Scientist: The target is aminopeptidase N from Parendozoicomonas, possibly a single domain of it: MKKDKQKVIGEELSDERLQSLLELEAEKGVDPDYFILMRAYRALRSHDFERFLTFFIEKGLKIDNKGPEGKTLAEEIAEHQHGEEYLTALQNVAA

The starting binder is a nanobody, numbered sequentially along its chain: QVQLQESGGGLVQPGGSLRLSCAASGTGASVGGMGWYRQAPGKERELVASITASGHTEYAESVEGRFTISRDNVKNTLYLQMNSLKPEDTAMYYCRDYLWDSWGQGTQVTVSS

Predicted structure:
């Protein structure tokens, strides 16, 4: 595939767009790794979330840190509608 | 980039209903999660409701059971149906796109006799 000559807006997310989420600052009282992961889950479609996780793990961030309610993101997603693909992505990088 | 325009605010009596709309435009407007926030005078902006890219919804406790967030992906429009409105719901309401971290200009909701 020919290299993109310009940034893709909205339809195909660049690696740089996904990596920028790693720079989010957590809200007061919220674990930084959990915050970034939760915001990515909230923001991204599942296939983009899967790509995002490769950068997340490469940076050394933890997928199993707990949020304010004492649960990991995976535990929260297990209760959510339409969360199966996200949960699978989290499980794949945990192995 | 995503541009967001809220509408539907206004003056309503306690117990009344309003439906807020947020028209999203720009490349990628239909692909990410979105949310509604509100800010009353002298208070910090707070999350009211959110919907993930996959369609999972969450609500602040203060509005649960009274407000419903929804999205029309064909029209690229986010909605907030607000029922059983109370004076404490009075605030400027903002739409947010989580992917681009964009905000709308806000629409005022005033609940008063």
């Amino acid at each position: 595939m020919k290299k993109d000559k310009q940034k893709v807006i909205g339809e195909e997310l660049s690696d740089e767009r996904l990596q920028s989420l790693l720079e989010l600052e957590a809200e007061k009282g919220v674990d930084p790794d959990y915050f970034i992961l939760m915001r990515a889950y909230r923001a991204l479609r599942s296939h983009d979330f899967e790509r995002f996780l490769t950068f997340f793990i490469e940076k050394g961030l933890k997928i199993d840190n707990k949020g304010p309610e004492g649960k990991t993101l995976a535990e929260e997603i297990a209760e959510h509608q339409h969360g199966e693909e996200y949960l699978t992505a989290l499980q794949n990088v945990a192995a | 980039q995503v541009q967001l325009q809220e509408s539907g605010g206004g003056l309503v009596q306690p117990g009344g209903s309003l439906r807020l709309s947020c028209a999203a435009s720009g490349t990628g407007a239909s692909v990410g999660g979105m949310g509604w926030y509100r800010q009353a005078p002298g208070k910090e902006r707070e999350l009211v409701a959110s919907i993930t890219a996959s369609g999972h919804t969450e609500y602040a406790e203060s509005v649960e059971g009274r407000f419903t967030i929804s999205r029309d992906n064909v029209k690229n429009t986010l909605y907030l149906q607000m029922n059983s409105l109370k004076p404490e719901d009075t605030a400027m309401y903002y739409c947010r796109d989580y992917l681009w971290d964009s905000w709308g200009q806000g629409t005022q909701v005033t609940v008063s006799s």

Colleague: All structures and effects on binding here are computed rather than measured.

Scientist: If we change the binder's threonine 52 to glutamate and histidine 56 to tryptophan, does binding suffer?

Colleague: Yes, it is predicted to. In CDR2, Glu52 trades packing on target Tyr41 for a salt bridge with target Arg42, while Trp56 keeps the contacts with target His80. Binder Gly33 loses its backbone hydrogen bond to target Ala43, which may offset the new charge pair. The starting design remains our reference.

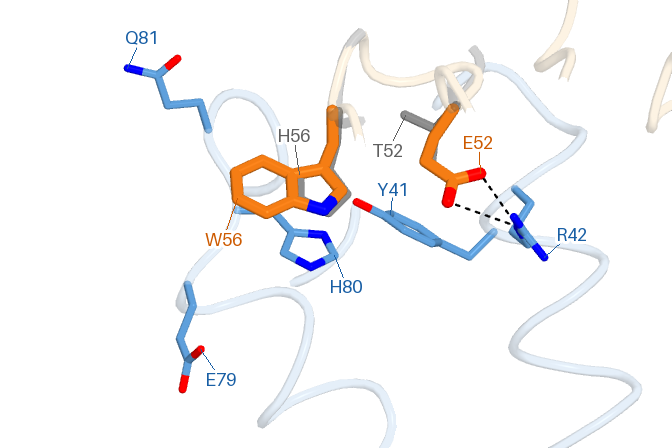
Threonine 52 to glutamate and histidine 56 to tryptophan, with old side chains gray, new ones orange, and target residues including Arg42 and His80 blue. Only one of the repeated predictions is pictured each time, with dashes for its possible hydrogen bonds; a bond that most other predictions lack is treated as absent in the text.

Scientist: Explain briefly how arginine 96 to serine changes binding.

Colleague: It boosts predicted binding. Arg96 in CDR3 sits near target Arg39, so a small neutral residue plausibly relieves repulsion, though serine makes no steady contact itself. Binder Ala53 and Tyr98 also gain hydrogen bonds to target Arg42. This mutant becomes the reference.

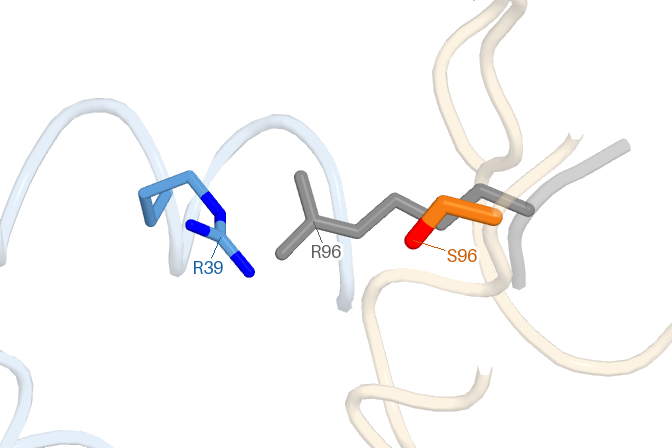
Arginine 96 to serine, with target Arg39.

Scientist: True or false: threonine 52 to tyrosine, alanine 53 to proline and serine 54 to aspartate together strengthen binding.

Colleague: False; modelled binding gets much weaker. Tyr52 hydrogen-bonds to target Arg42, but the backbone bond from binder position 53 to that residue disappears, and the binder shifts. Proline lacks an amide hydrogen, making it a suspect, though the mutations aren't separated.

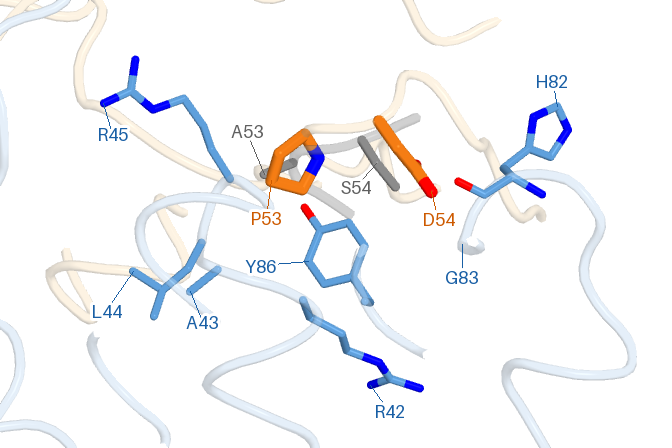
Alanine 53 to proline and serine 54 to aspartate, with target Arg42, Leu44 and His82.

Scientist: After glycine 32 to glutamine, how well does it bind?

Colleague: Probably less well, by the prediction. Either CDR1 residue only grazes target Ala43. Binder Gly33 and Tyr98 lose hydrogen bonds to target Arg42, so the cost may be indirect.

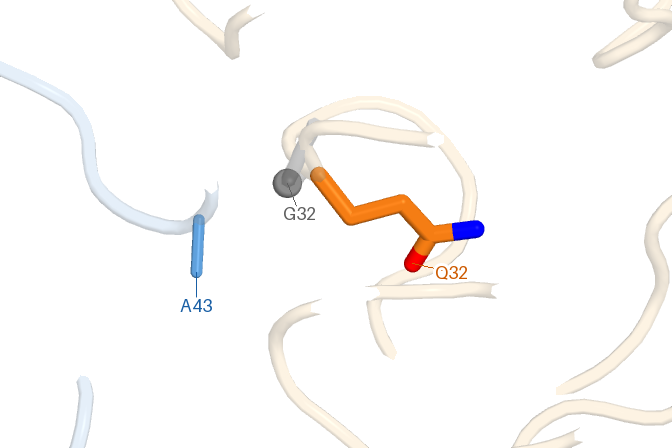
Glycine 32 to glutamine, with target Ala43.

Scientist: Does glycine 33 to alanine help or hurt?

Colleague: It hurts predicted binding badly. Gly33 in CDR1 forms backbone hydrogen bonds with target Arg42 and Ala43, whereas alanine merely rests against Ala43. The binder moves and loses hydrogen bonds to target His80. In this setting, the added methyl seems to hinder a close backbone approach.

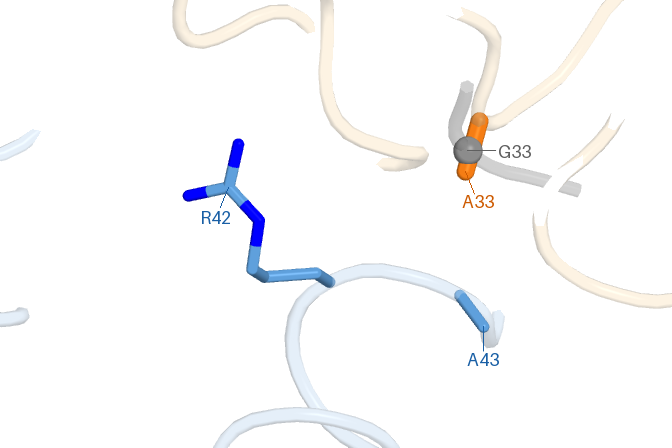
Glycine 33 to alanine, with target Arg42 and Ala43.

Scientist: Tighter or looser after threonine 52 to aspartate and histidine 56 to threonine?

Colleague: Much looser, computationally, with no reliable placement of the binder. In the reference, Thr52 lies against target Tyr41 and Arg42, and His56 packs and hydrogen-bonds with target His80. A short threonine may not span that gap.

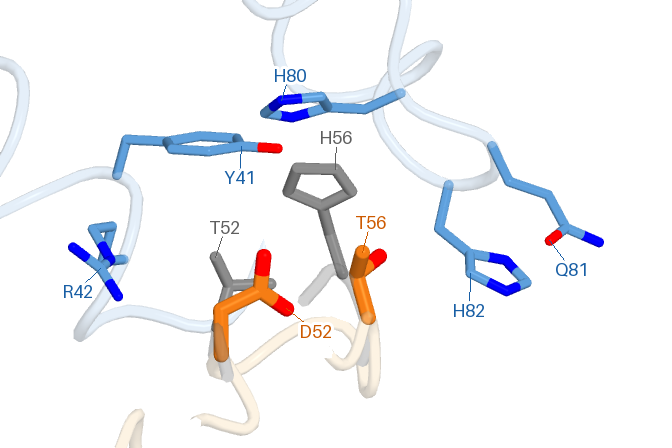
Threonine 52 to aspartate and histidine 56 to threonine, with target Tyr41, Arg42 and His80.

Scientist: Would binding suffer with glutamate 58 to arginine, tyrosine 98 to tryptophan and aspartate 101 to glutamine?

Colleague: Yes, severely in the prediction, which leaves the binding mode uncertain. The original residues hydrogen-bond to target His80 and Arg42 and form a salt bridge with target Arg39, respectively. Removing two acids and adding a positive charge probably suits this arginine-rich surface poorly.

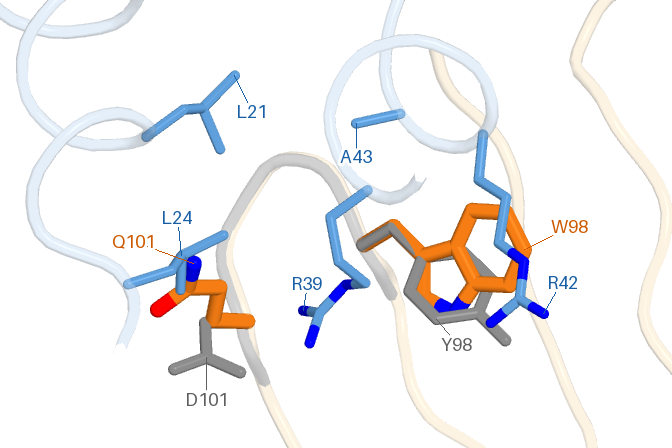
Tyrosine 98 to tryptophan and aspartate 101 to glutamine, overlaid on the reference pose, with target Arg39 and Arg42.

Scientist: What does glycine 33 to arginine do?

Colleague: It sharply erodes expected binding, and no dependable arrangement emerges. Glycine's backbone lies against target Arg42 and Ala43, where a long, positive side chain could bring both crowding and repulsion.

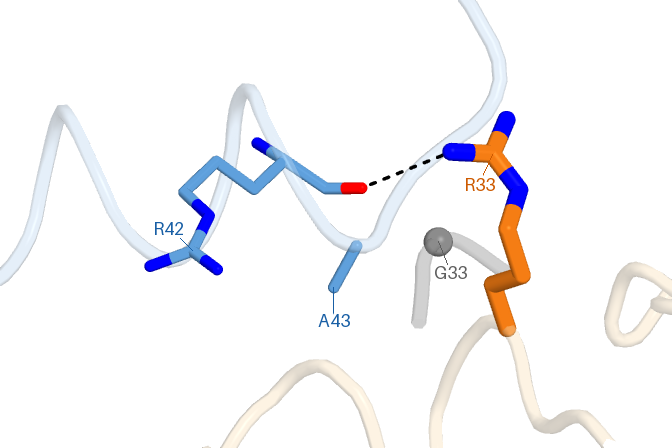
Glycine 33 to arginine, with target Arg42 and Ala43.

Scientist: True or false: serine 54 to arginine with tyrosine 98 to lysine strengthens binding.

Colleague: False; predicted binding is far weaker, with the new contacts unresolved. Ser54 normally touches target Tyr86, while Tyr98 lies across target Arg39, Arg42 and Ala43. Losing that ring and adding two positive charges could both contribute.

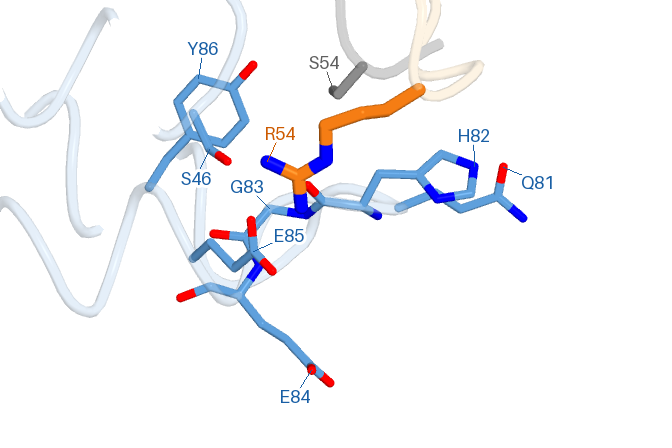
Serine 54 to arginine, overlaid on the reference pose, with target His82 and Tyr86.

Scientist: How well does it bind after valine 31 to serine, tyrosine 98 to glycine and leucine 99 to phenylalanine?

Colleague: Far less well, the prediction suggests. Binder position 31 stays marginal, and Phe99 exchanges target Leu13 for Arg17, Leu21, Ala43 and Leu44. Gly98 offers only a backbone bond to target Arg39. The wider packing apparently cannot offset the missing tyrosine and lost hydrogen bonds to target His80.

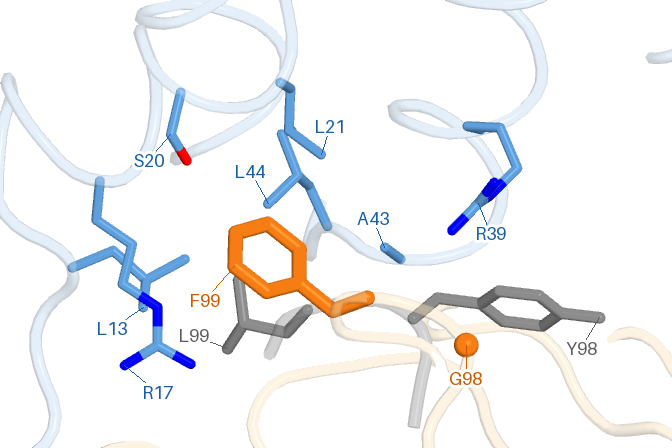
Tyrosine 98 to glycine and leucine 99 to phenylalanine, with target Leu13, Leu21 and Arg39.

Scientist: Do threonine 52 to tyrosine and histidine 56 to tyrosine help or hurt?

Colleague: They help predicted binding. Tyr52 preserves the packing on target Tyr41 and Arg42 and adds a hydrogen bond to the latter. Tyr56 gives up the hydrogen bond to target His80 but lies against both it and Gln81. Broad rings with polar tips seem to suit these surfaces. The pair shares the credit and enters the reference.

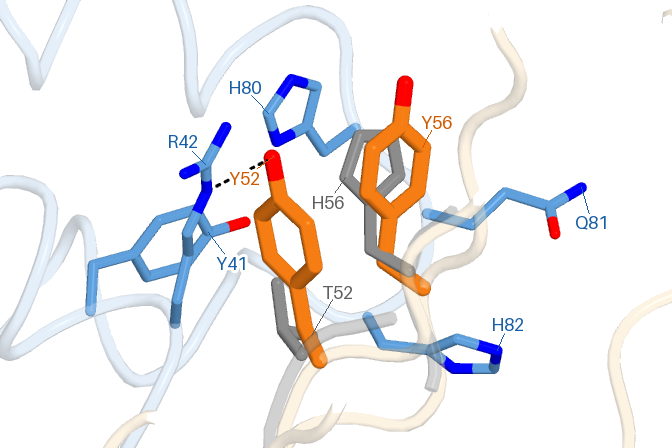
Threonine 52 to tyrosine and histidine 56 to tyrosine, with target Tyr41, Arg42 and His80.

Scientist: Tighter or looser after serine 54 to tyrosine?

Colleague: Looser, as modelled. Serine touches target Tyr86; tyrosine also reaches target His82 and Gly83 and hydrogen-bonds to Tyr41. However, binder Tyr56 loses target Gln81, and binder Leu99 loses target Leu21. Accommodating the ring may compromise the fit elsewhere.

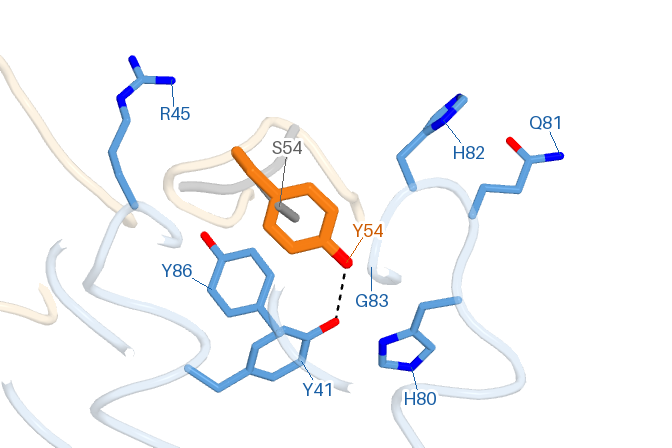
Serine 54 to tyrosine, with target Tyr41, His82 and Tyr86.

Scientist: If we change tryptophan 100 to phenylalanine, does binding suffer?

Colleague: No, it is expected to hold steady. Either CDR3 ring rests on target Arg17, so the smaller aromatic face appears sufficient. The reference keeps tryptophan.

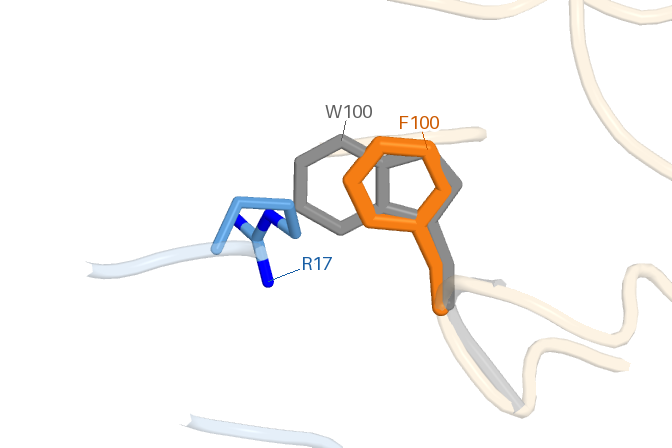
Tryptophan 100 to phenylalanine, with target Arg17.

Scientist: Explain briefly what glycine 33 to alanine does with both new tyrosines present.

Colleague: It again erodes predicted binding heavily. Packing replaces the backbone hydrogen bond with target Ala43. Binder Tyr98 and Leu99 also lose packing on target Arg39 and Leu21, respectively, and gains elsewhere apparently don't compensate.

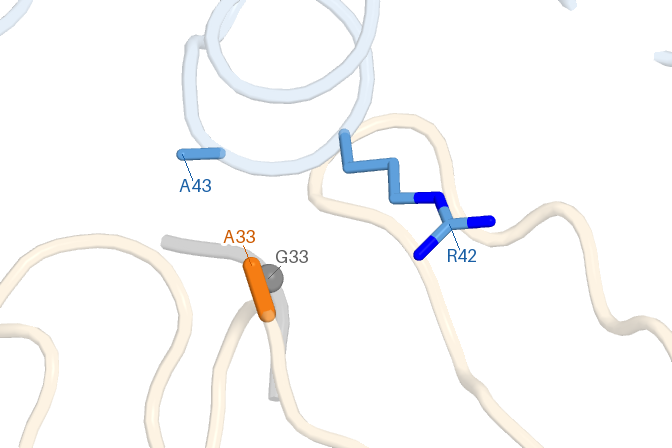
Glycine 33 to alanine, with target Arg42 and Ala43.

Scientist: True or false: combining glycine 32 to glutamine, glycine 33 to alanine and serine 96 to arginine strengthens binding.

Colleague: True, predicted binding improves, although each residue is unfavorable in earlier single comparisons. Gln32 brushes target Arg45, Ala33 trades the backbone bond for packing on target Ala43, and Arg96 sits near the like charges of target Arg39 and Arg42. Binder Leu99 gains a backbone bond to target Arg17, but does so with Ala33 alone too. The contacts don't explain this result. All three mutations join the reference.

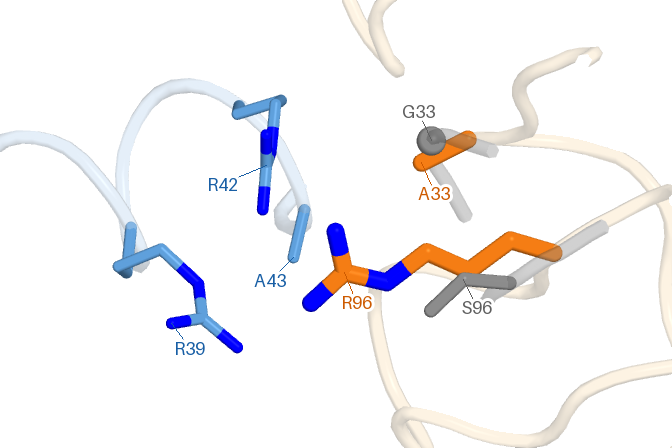
Glycine 33 to alanine and serine 96 to arginine, with target Arg39, Arg42 and Ala43.

Scientist: After serine 54 to alanine, how well does it bind?

Colleague: Probably far less well, going by the computation. Serine touches target His82 and Tyr86, while alanine retains only Tyr86. The binder shifts, and its Tyr52 leaves target Tyr41. The small hydroxyl may help seat CDR2.

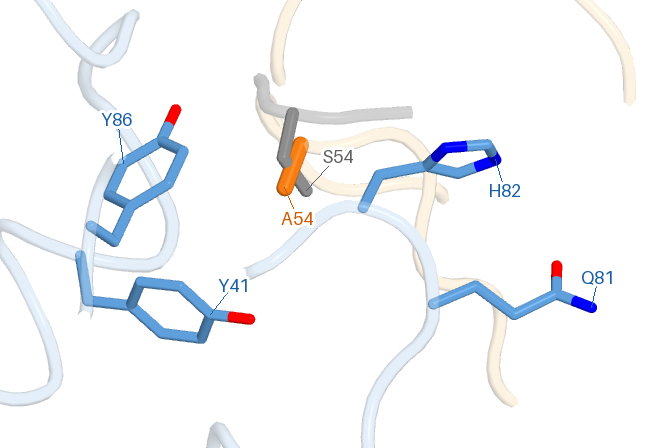
Serine 54 to alanine, with target Tyr41, His82 and Tyr86.

Scientist: Do tyrosine 52 to alanine and tyrosine 98 to phenylalanine help or hurt?

Colleague: They greatly hurt modelled binding. Ala52 keeps target Arg42 but loses Met38 and Tyr41, while Phe98 still covers target Arg42 and adds Ala43. That points toward the missing ring at binder position 52, without isolating it.

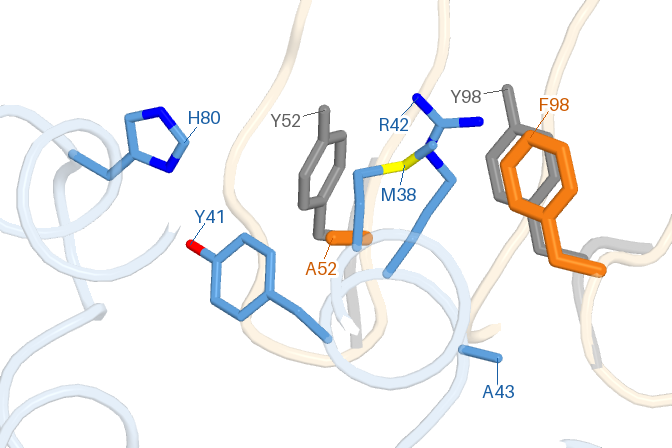
Tyrosine 52 to alanine and tyrosine 98 to phenylalanine, with target Met38, Tyr41 and Arg42.

Scientist: Tighter or looser with tyrosine 52 to histidine and tyrosine 56 to serine?

Colleague: Far looser in the prediction, with no trustworthy complex to inspect. The tyrosines cover target Met38, Tyr41, Arg42 and His80, and smaller replacements presumably supply too little packing surface.

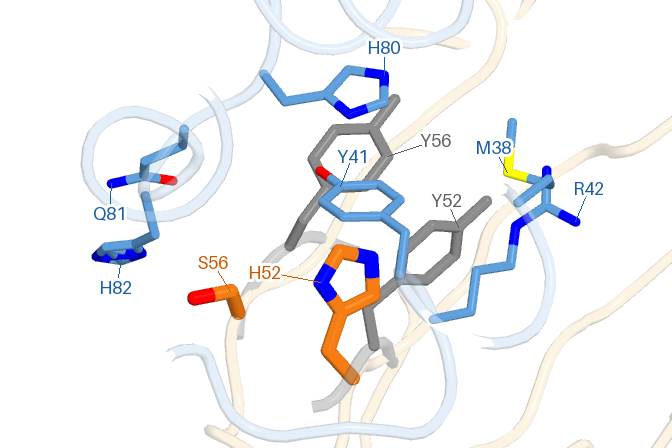
Tyrosine 52 to histidine and tyrosine 56 to serine, with target Met38, Tyr41 and His80.

Scientist: Would binding suffer with glycine 55 to alanine and tyrosine 56 to asparagine?

Colleague: Yes, predicted binding drops steeply. Ala55 presses on target His82, which glycine only skims, and Asn56 keeps target His80 while adding His82 and a hydrogen bond to Tyr41. But binder Tyr52 and Ser54 lose target Tyr41 and His82, respectively, so the newcomers may displace useful neighbors.

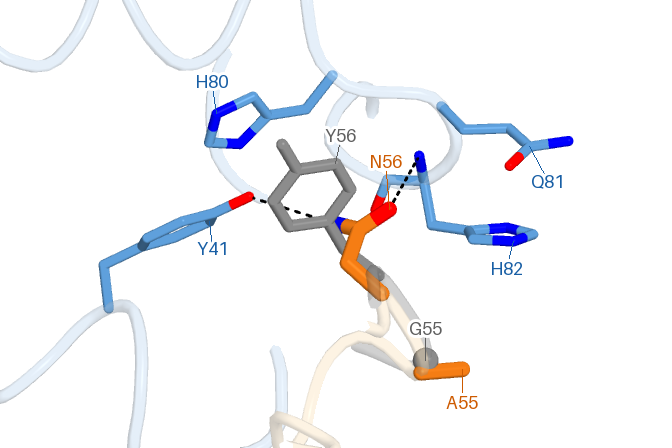
Glycine 55 to alanine and tyrosine 56 to asparagine, with target Tyr41, His80 and His82.

Scientist: Which design comes out best overall?

Colleague: The current reference, predicted to bind far better than the start. It carries Gln32, Ala33, Tyr52 and Tyr56, with the original Arg96 restored: QVQLQESGGGLVQPGGSLRLSCAASGTGASVQAMGWYRQAPGKERELVASIYASGYTEYAESVEGRFTISRDNVKNTLYLQMNSLKPEDTAMYYCRDYLWDSWGQGTQVTVSS

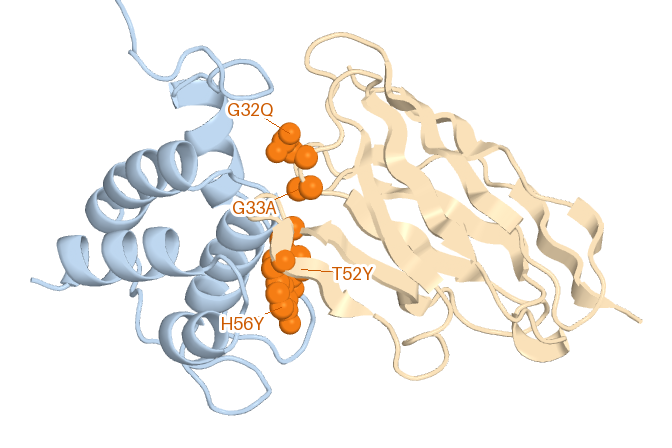
The final complex, with the target pale blue, the binder pale orange and side chains that differ from the start as orange spheres.

Scientist: What does this target want from a binder?

Colleague: The predictions favor tyrosines at binder positions 52 and 56, the first against the target helix bearing Met38, Tyr41 and Arg42, the second against target His80. Between them they favor small residues: Ala53 with its backbone free to hydrogen-bond, Ser54 rather than alanine or tyrosine, and probably Gly55.

In CDR3, the favored design keeps Tyr98 on target Arg42, hydrophobic Leu99 by target Leu13 and Ala43, and acidic Asp101 paired with target Arg39, though those positions change only in combinations. Either tryptophan or phenylalanine serves at binder position 100, against target Arg17.

The predictions discourage shrinking the CDR2 tyrosines and, generally, adding positive charge. Context matters, however: the binder's Gln32, Ala33 and Arg96 are favored together, while taken singly the preference is for Gly32, Gly33 and Ser96.